Biochemist: The target is an ASCH domain-containing protein from Thermoproteus.

Its sequence is: MREEMGPILSFKEKYLERVLSGEKRVTIRLGALRPRFQLVYIACCGMLYGEAVITKVEYLRLRDIGEDVLREEGFGSLEEALSELRGLYPRIDLDDVVSVIRFSLIRRYEKPISINAIKRT

The starting minibinder is: SGKLTPEQQALYDKLPKQGQKQYPEIVEQFLKEAKKEKEEGGSDESDEEIKDKVRTKVLKMLLNFYEWLREQFKDPDAPGFPFNQ

Modelled complex:
């Protein structure tokens, strides 16, 4: 069963500038995630920074991540990827299903917007 | 981005201004991905068939997104909507 995600795509602060510059175009998430829409808001730290489109989602075991994805994320090995992901998912393992989400930034906001600004009151 | 069929034009005209501004860039990104998949042993579809499918796909996605956004969040066309910087 696929878990639904979006329209918010969140990143750690250390990745934010690479996402907003267009350098980071792939992210690995635990689980088989199904985006509600291919259009998403880029979020960090309680704020929205821009908009992106998800162009592809692949589901595979972490152990089966291709070398192209590892290189795009800046990992030299699966062990490096696992170590980074365990910072978010302490029990993640090489046999867990992950979502490899490819995206393209379409707009960067001049000023970040609070996530609370888009909720209905 | 290129010619729209009458059906596609009708979908485009229903988009809010923000969606109309997003449309060309989003189509470009999906066309890049579709070209990559064709080159990697994907479809034998013509370039024009791919463009037509991508245009319709993007228009429908944007309409559904803005319909959902209006139901869950603030109206993107309303005065003061924060994403209209």
């Amino acid at each position: 069963m696929r878990e639904e995600m979006g329209p918010i795509l969140s990143f750690k602060e250390k990745y934010l500038e690479r996402v907003l510059s267009g350098e980071k175009r792939v992210t690995i998430r635990l689980g088989a995630l199904r985006p509600r829409f291919q259009l998403v808001y880029i979020a960090c730290c309680g704020m929205l920074y821009g908009e992106a489109v998800i162009t592809k989602v692949e589901y595979l075991r972490l152990r089966d991540i291709g070398e192209d994805v590892l290189r795009e994320e800046g990992f030299g090995s699966l062990e490096e990827a696992l170590s980074e992901l365990r910072g978010l998912y302490p029990r993640i393992d090489l046999d867990d299903v992950v979502s490899v989400i490819r995206f393209s930034l379409i707009r960067r906001y001049e000023k970040p917007i609070s996530i609370n600004a888009i909720k209905r009151t | 981005s290129g010619k729209l069929t009458p059906e596609q034009q009708a979908l485009y005209d229903k988009l809010p201004k923000q969606g109309q501004k997003q449309y060309p860039e989003i189509v470009e990104q999906f066309l890049k991905e579709a070209k990559k998949e064709k080159e990697e042993g994907g479809s034998d579809e013509s370039d024009e068939e791919i463009k037509d499918k991508v245009r319709t796909k993007v228009l429908k996605m944007l309409l559904n997104f803005y319909e959902w956004l209006r139901e869950q969040f603030k109206d993107p066309d309303a005065p003061g909507f924060p994403f209209n910087q």

Structural biologist: All the structures and shifts in binding we discuss are computational predictions, not experimental observations.

Biochemist: The first trial is Q85K, at the binder's C-terminus. How does it fare?

Structural biologist: It is inferior to the start by the score. Gln85 hydrogen-bonds through its backbone to target Arg107, and also bonds to the backbone of target Lys111. Lysine loses these bonds and only grazes the target's Arg107 and Ile113.

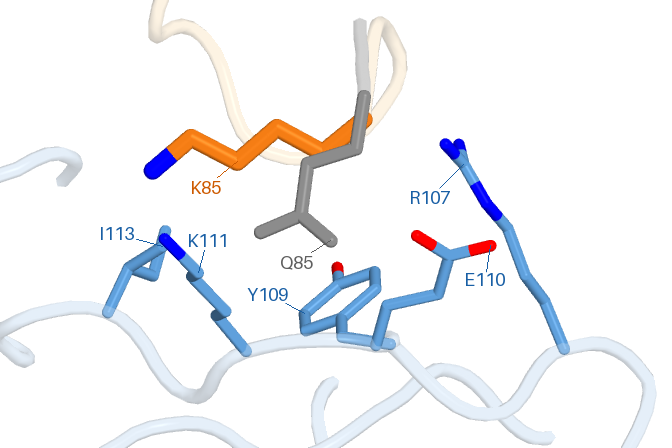
Q85K near target Arg107 and Lys111, with the old side chain gray, the new one orange and target residues blue. These views use one predicted model apiece and draw its polar contacts as dashes; a bond that most other predictions lack is treated as absent in the text.

Biochemist: And Q85M?

Structural biologist: Also inferior by the score, so the start remains the running best. Methionine rests against target Tyr109 but gives up the hydrogen bonds. Both replacements lose them, which suggests that they help secure the tail.

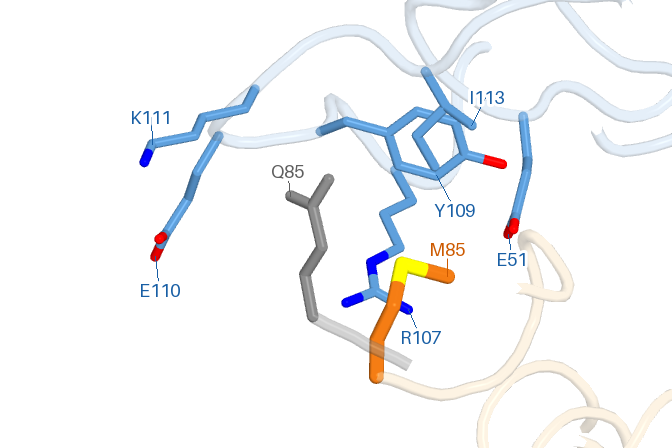
Q85M with target Arg107, Tyr109 and Lys111.

Biochemist: What about Q72D, in the binder's third helix?

Structural biologist: By the score, it is inferior. Gln72 only brushes target Arg120. An aspartate might be expected to pair with that arginine, but the variant cannot be placed reliably, so contacts offer no explanation.

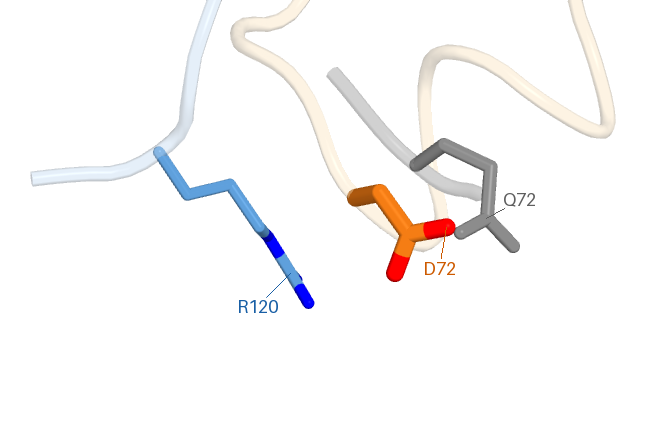
Q72D beside target Arg120.

Biochemist: What does Q29I do in the second helix?

Structural biologist: It is superior by the score and becomes the running best. Gln29 lies against the target's Val53 and Ser104, hydrogen-bonding to the serine. Isoleucine keeps the packing without the bond, so a branched hydrocarbon may suit this strand surface better. Elsewhere, binder Asn64 gains contact with target Phe37.

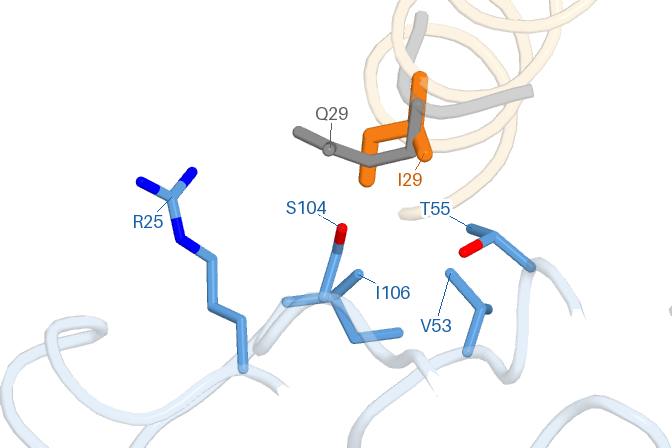
Q29I with target Val53, Ser104 and Ile106.

Biochemist: With Ile29 in place, how does Q72Y compare?

Structural biologist: It comes out inferior by the score. Like glutamine, tyrosine only skims the target's Ile118 and Arg120. Packing rearranges elsewhere, with binder Ile29 losing target Val53, so the ring may disturb the fit while adding little itself.

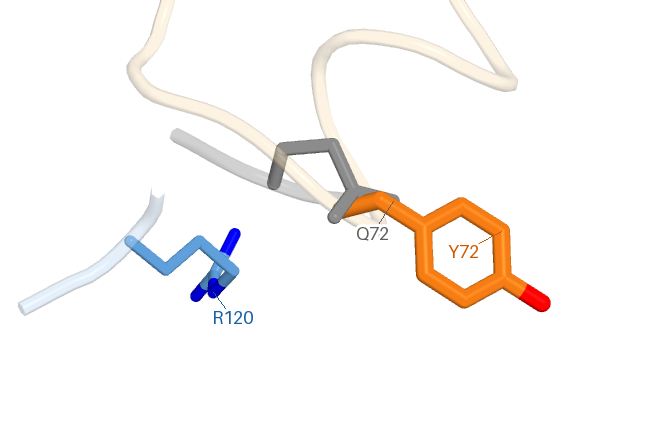
Q72Y near target Arg120, with the old binder laid onto the new pose.

Biochemist: And next door, F73W?

Structural biologist: The two are about level by the score, and Phe73 stays. Phenylalanine sits against Ala117 and Ile118 in a target helix, whereas tryptophan meets the target's Ala117 and Arg120. The larger ring seems simply to trade partners.

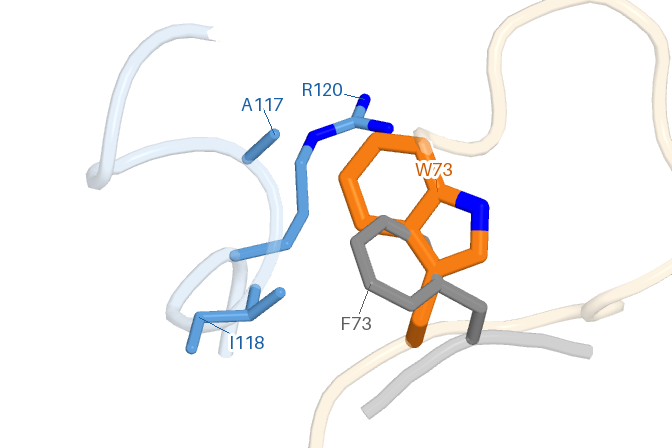
F73W with target Ala117, Ile118 and Arg120.

Biochemist: Back in the second helix, what happens with I26R?

Structural biologist: That variant is far inferior by the score. Ile26 nestles against the target's Val53 and Ile106. The arginine variant has no dependable pose, but putting a long, charged side chain on that hydrophobic patch is plausibly costly.

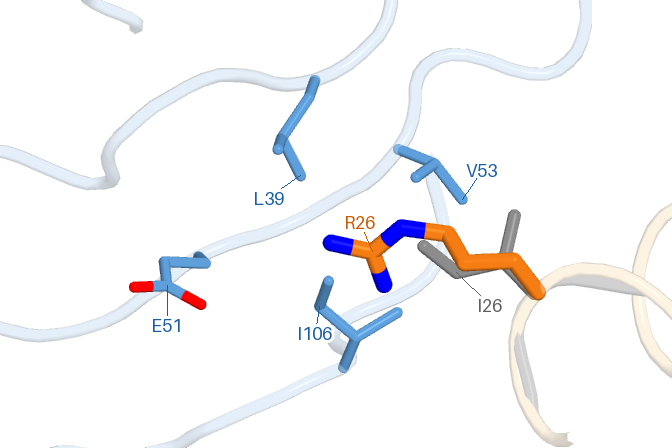
I26R laid onto the earlier design's pose, near target Val53 and Ile106.

Biochemist: How do I29Y and Q72R do together?

Structural biologist: By the score, the pair is far inferior. Ile29 packs against target Val53 and Ser104, while binder Gln72 lightly touches the target's C-terminal stretch. The variant's placement is uncertain. Tyrosine could be too bulky, or arginine repelled by target Lys119 and Arg120, but the effects cannot be separated.

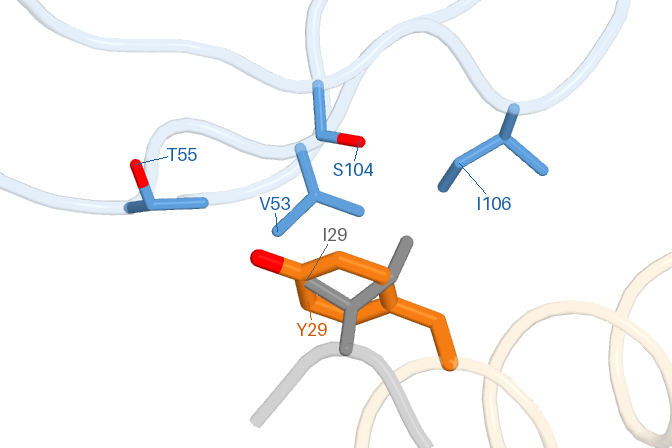
I29Y with target Val53, Thr55 and Ser104.

Biochemist: What about F83M, in the binder's tail loop?

Structural biologist: It is inferior by the score. Phe83 fits among the target's Tyr41, Leu48, Tyr109, Ile113 and Ile118, and its backbone hydrogen-bonds to target Arg107. Methionine holds no lasting contact, which suggests that this site needs the ring's shape as well as its hydrophobicity.

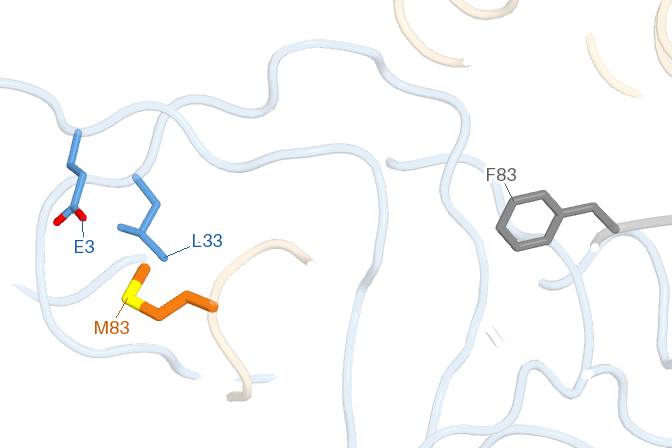
F83M with target Glu3 and Leu33, the old binder laid onto the new pose.

Biochemist: And W68L, in the third helix?

Structural biologist: Far inferior by the score. Trp68 spans the target's Pro7 and Phe37, while leucine reaches only Phe37. The binder shifts, and its Phe83 loses target Leu48. The broad indole probably helps seat the helix against these target loops.

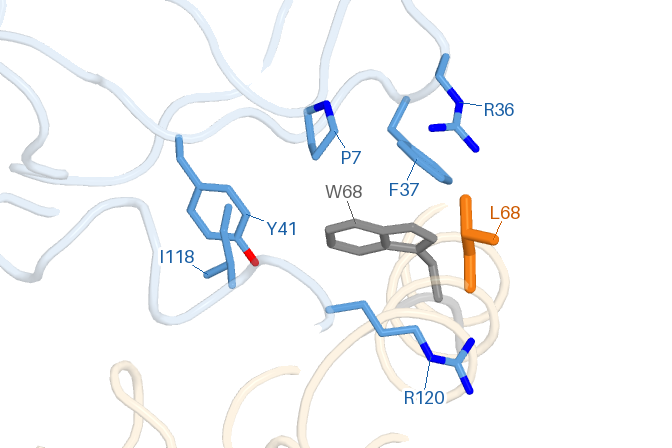
W68L with target Pro7, Arg36 and Phe37.

Biochemist: One turn earlier, what does N64K give?

Structural biologist: A design that is superior by the score, so Lys64 is carried forward. Asn64 already leans on target Phe37. Lysine keeps that contact and adds a hydrogen bond to the backbone of target Arg36, presumably because its longer chain brings a donor within reach.

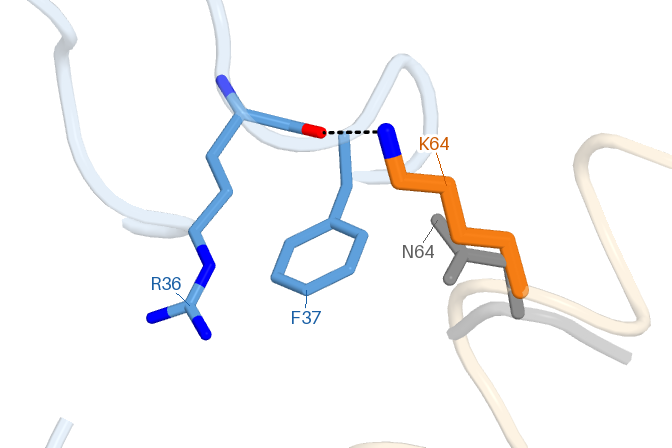
N64K beside target Arg36 and Phe37.

Biochemist: On that background, how does W68D fare?

Structural biologist: By the score, it is far inferior. Aspartate still touches target Phe37 but loses target Pro7, and binder Lys64 comes off the Phe37 ring. Since leucine also loses the proline, the missing indole is a likelier common cause than charge.

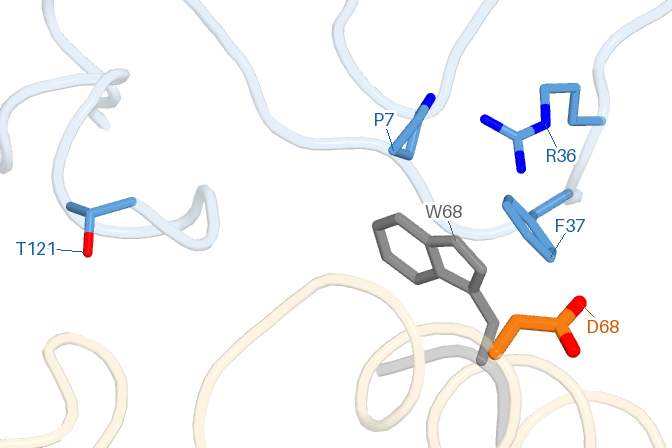
W68D with target Pro7, Arg36 and Phe37.

Biochemist: What about Q22W, in the second helix?

Structural biologist: It roughly ties by the score and is not kept. Gln22 hydrogen-bonds to target Glu51 and touches target Ile106. Tryptophan retains the latter contact and swaps the bond for packing against target Arg107, apparently an even exchange.

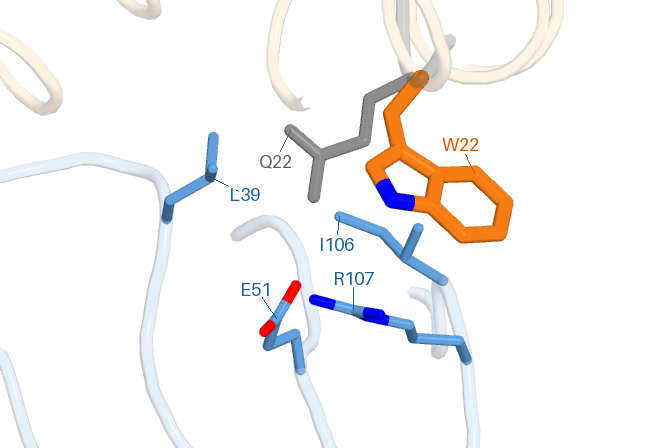
Q22W with target Glu51, Ile106 and Arg107.

Biochemist: The next trial combines L62Q and K74G. What is the result?

Structural biologist: The combination is superior by the score, and both changes join the running best. In the third helix, Leu62 hardly reaches target Leu39, whereas Gln62 settles against it. Loop position 74 has no stable target contact as either lysine or glycine. Binder Met61 also gains target Leu39, and binder Gln72 gains target Arg120. The helix may sit more snugly, but neither change can be credited alone.

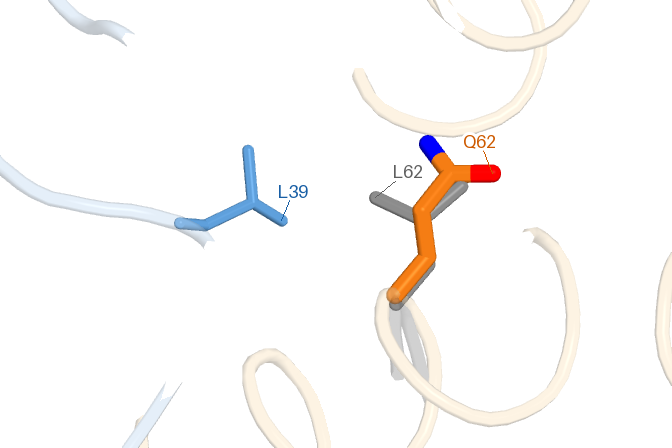
L62Q beside target Leu39.

Biochemist: And F30L with F83D?

Structural biologist: Together they are far inferior by the score. In the second helix, Leu30 keeps target Val53 but exchanges target Thr55 for Gln38. Asp83 loses the ring's packing against the target's Tyr41, Leu48 and Ile118, along with the backbone bond to Arg107. A carboxylate probably suits that hydrophobic site poorly, though F30L may share the cost.

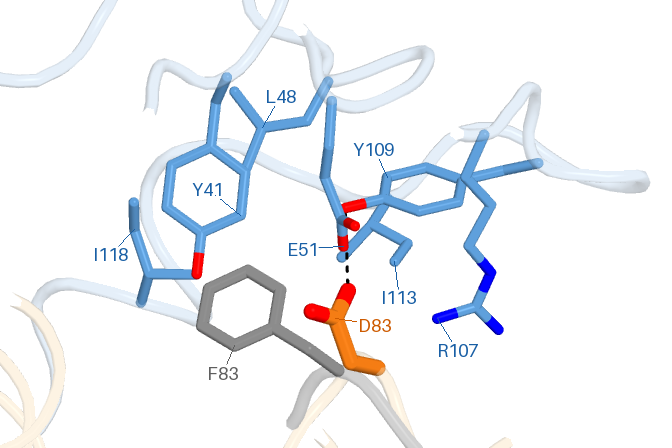
F83D with target Tyr41, Leu48, Arg107 and Ile118.

Biochemist: What does E25Q do?

Structural biologist: It leaves the design essentially unchanged by the score, so Glu25 stays. Either side chain lies against target Ile106 from the second helix, suggesting that the charge matters little here.

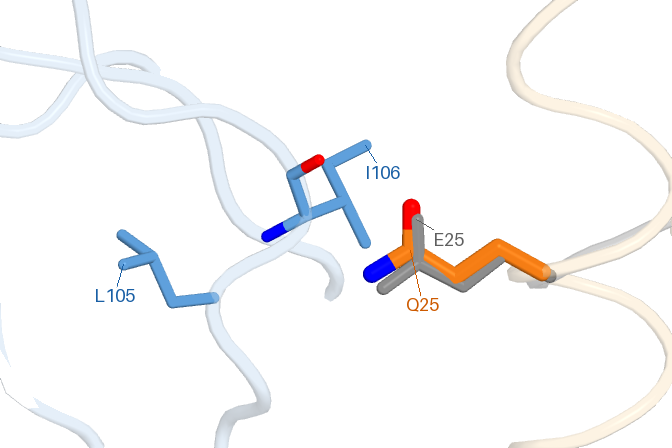
E25Q near target Leu105 and Ile106.

Biochemist: How about F65M together with F83S?

Structural biologist: That pair is inferior by the score. In the third helix, Met65 preserves phenylalanine's contacts with the target's Phe37, Leu39 and Tyr41. Ser83 keeps the backbone bond to target Arg107 and touches target Tyr109, but leaves the target's Tyr41, Leu48 and Ile118. Losing the Phe83 ring is the likelier cause, although this trial does not isolate it.

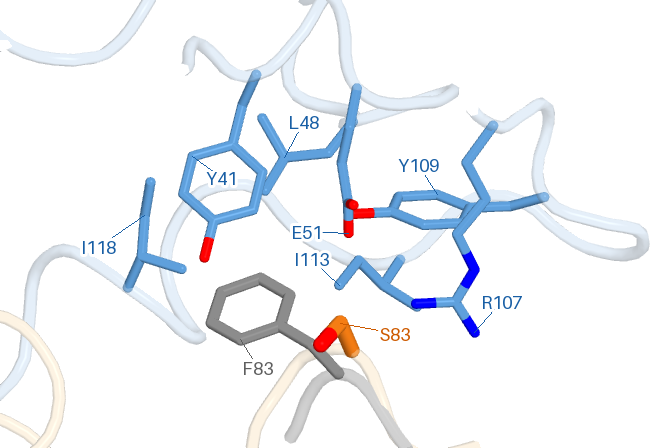
F83S with target Tyr41, Leu48, Arg107 and Tyr109.

Biochemist: And K64R?

Structural biologist: By the score, it is comparable, and lysine remains. Arginine makes the same bond to the backbone of target Arg36 and the same contact with target Phe37. Either long hydrogen-bond donor seems to serve.

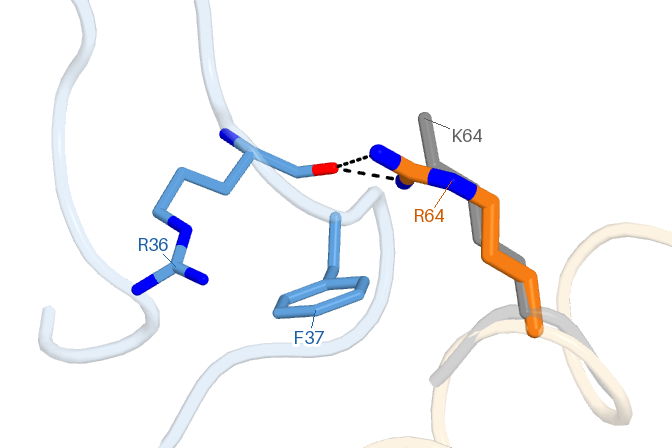
K64R beside target Arg36 and Phe37.

Biochemist: What happens with G41N, in a binder loop?

Structural biologist: It is about equal by the score and is not adopted. Neither glycine nor asparagine engages the target steadily, which fits a position away from the interface.

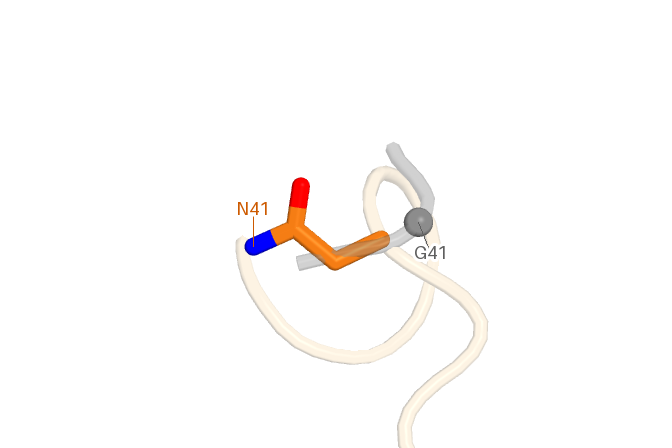
G41N, with no target residue close enough to draw.

Biochemist: Which design is best overall?

Structural biologist: The one carrying Q29I, L62Q, N64K and K74G. It is far superior to the start by the score, and its interface is predicted with confidence.

Its sequence is: SGKLTPEQQALYDKLPKQGQKQYPEIVEIFLKEAKKEKEEGGSDESDEEIKDKVRTKVLKMQLKFYEWLREQFGDPDAPGFPFNQ

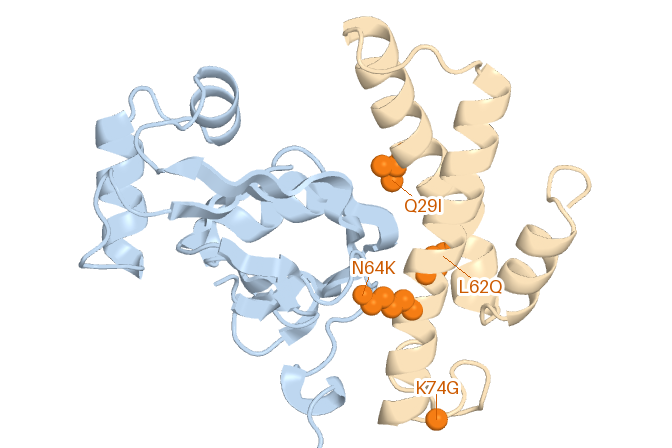
The final complex, with the target pale blue, the binder pale orange and side chains that differ from the start as orange spheres.

Biochemist: So what does this target want from a binder?

Structural biologist: The predictions favor hydrophobic packing from the binder's second helix, with Ile26, Ile29 and Phe30 covering the target strands around Val53, Thr55, Ser104 and Ile106. They also favor aromatic anchors: binder Trp68 across target Pro7 and Phe37, and binder Phe83 among target Tyr41, Leu48 and Ile118. The binder's Met61, Gln62 and Phe65 surround target Leu39, and its Phe73 covers the target helix.

Among the polar contacts, they favor lysine or arginine at binder position 64 to reach the backbone of target Arg36, and they prefer glutamine at binder positions 72 and 85 to the alternatives tried. Binder positions 22, 25, 41 and 73 each tolerate the replacement tested. For predicted binding, the main things to avoid are arginine at position 26, a smaller side chain at 68 and the loss of the ring at 83.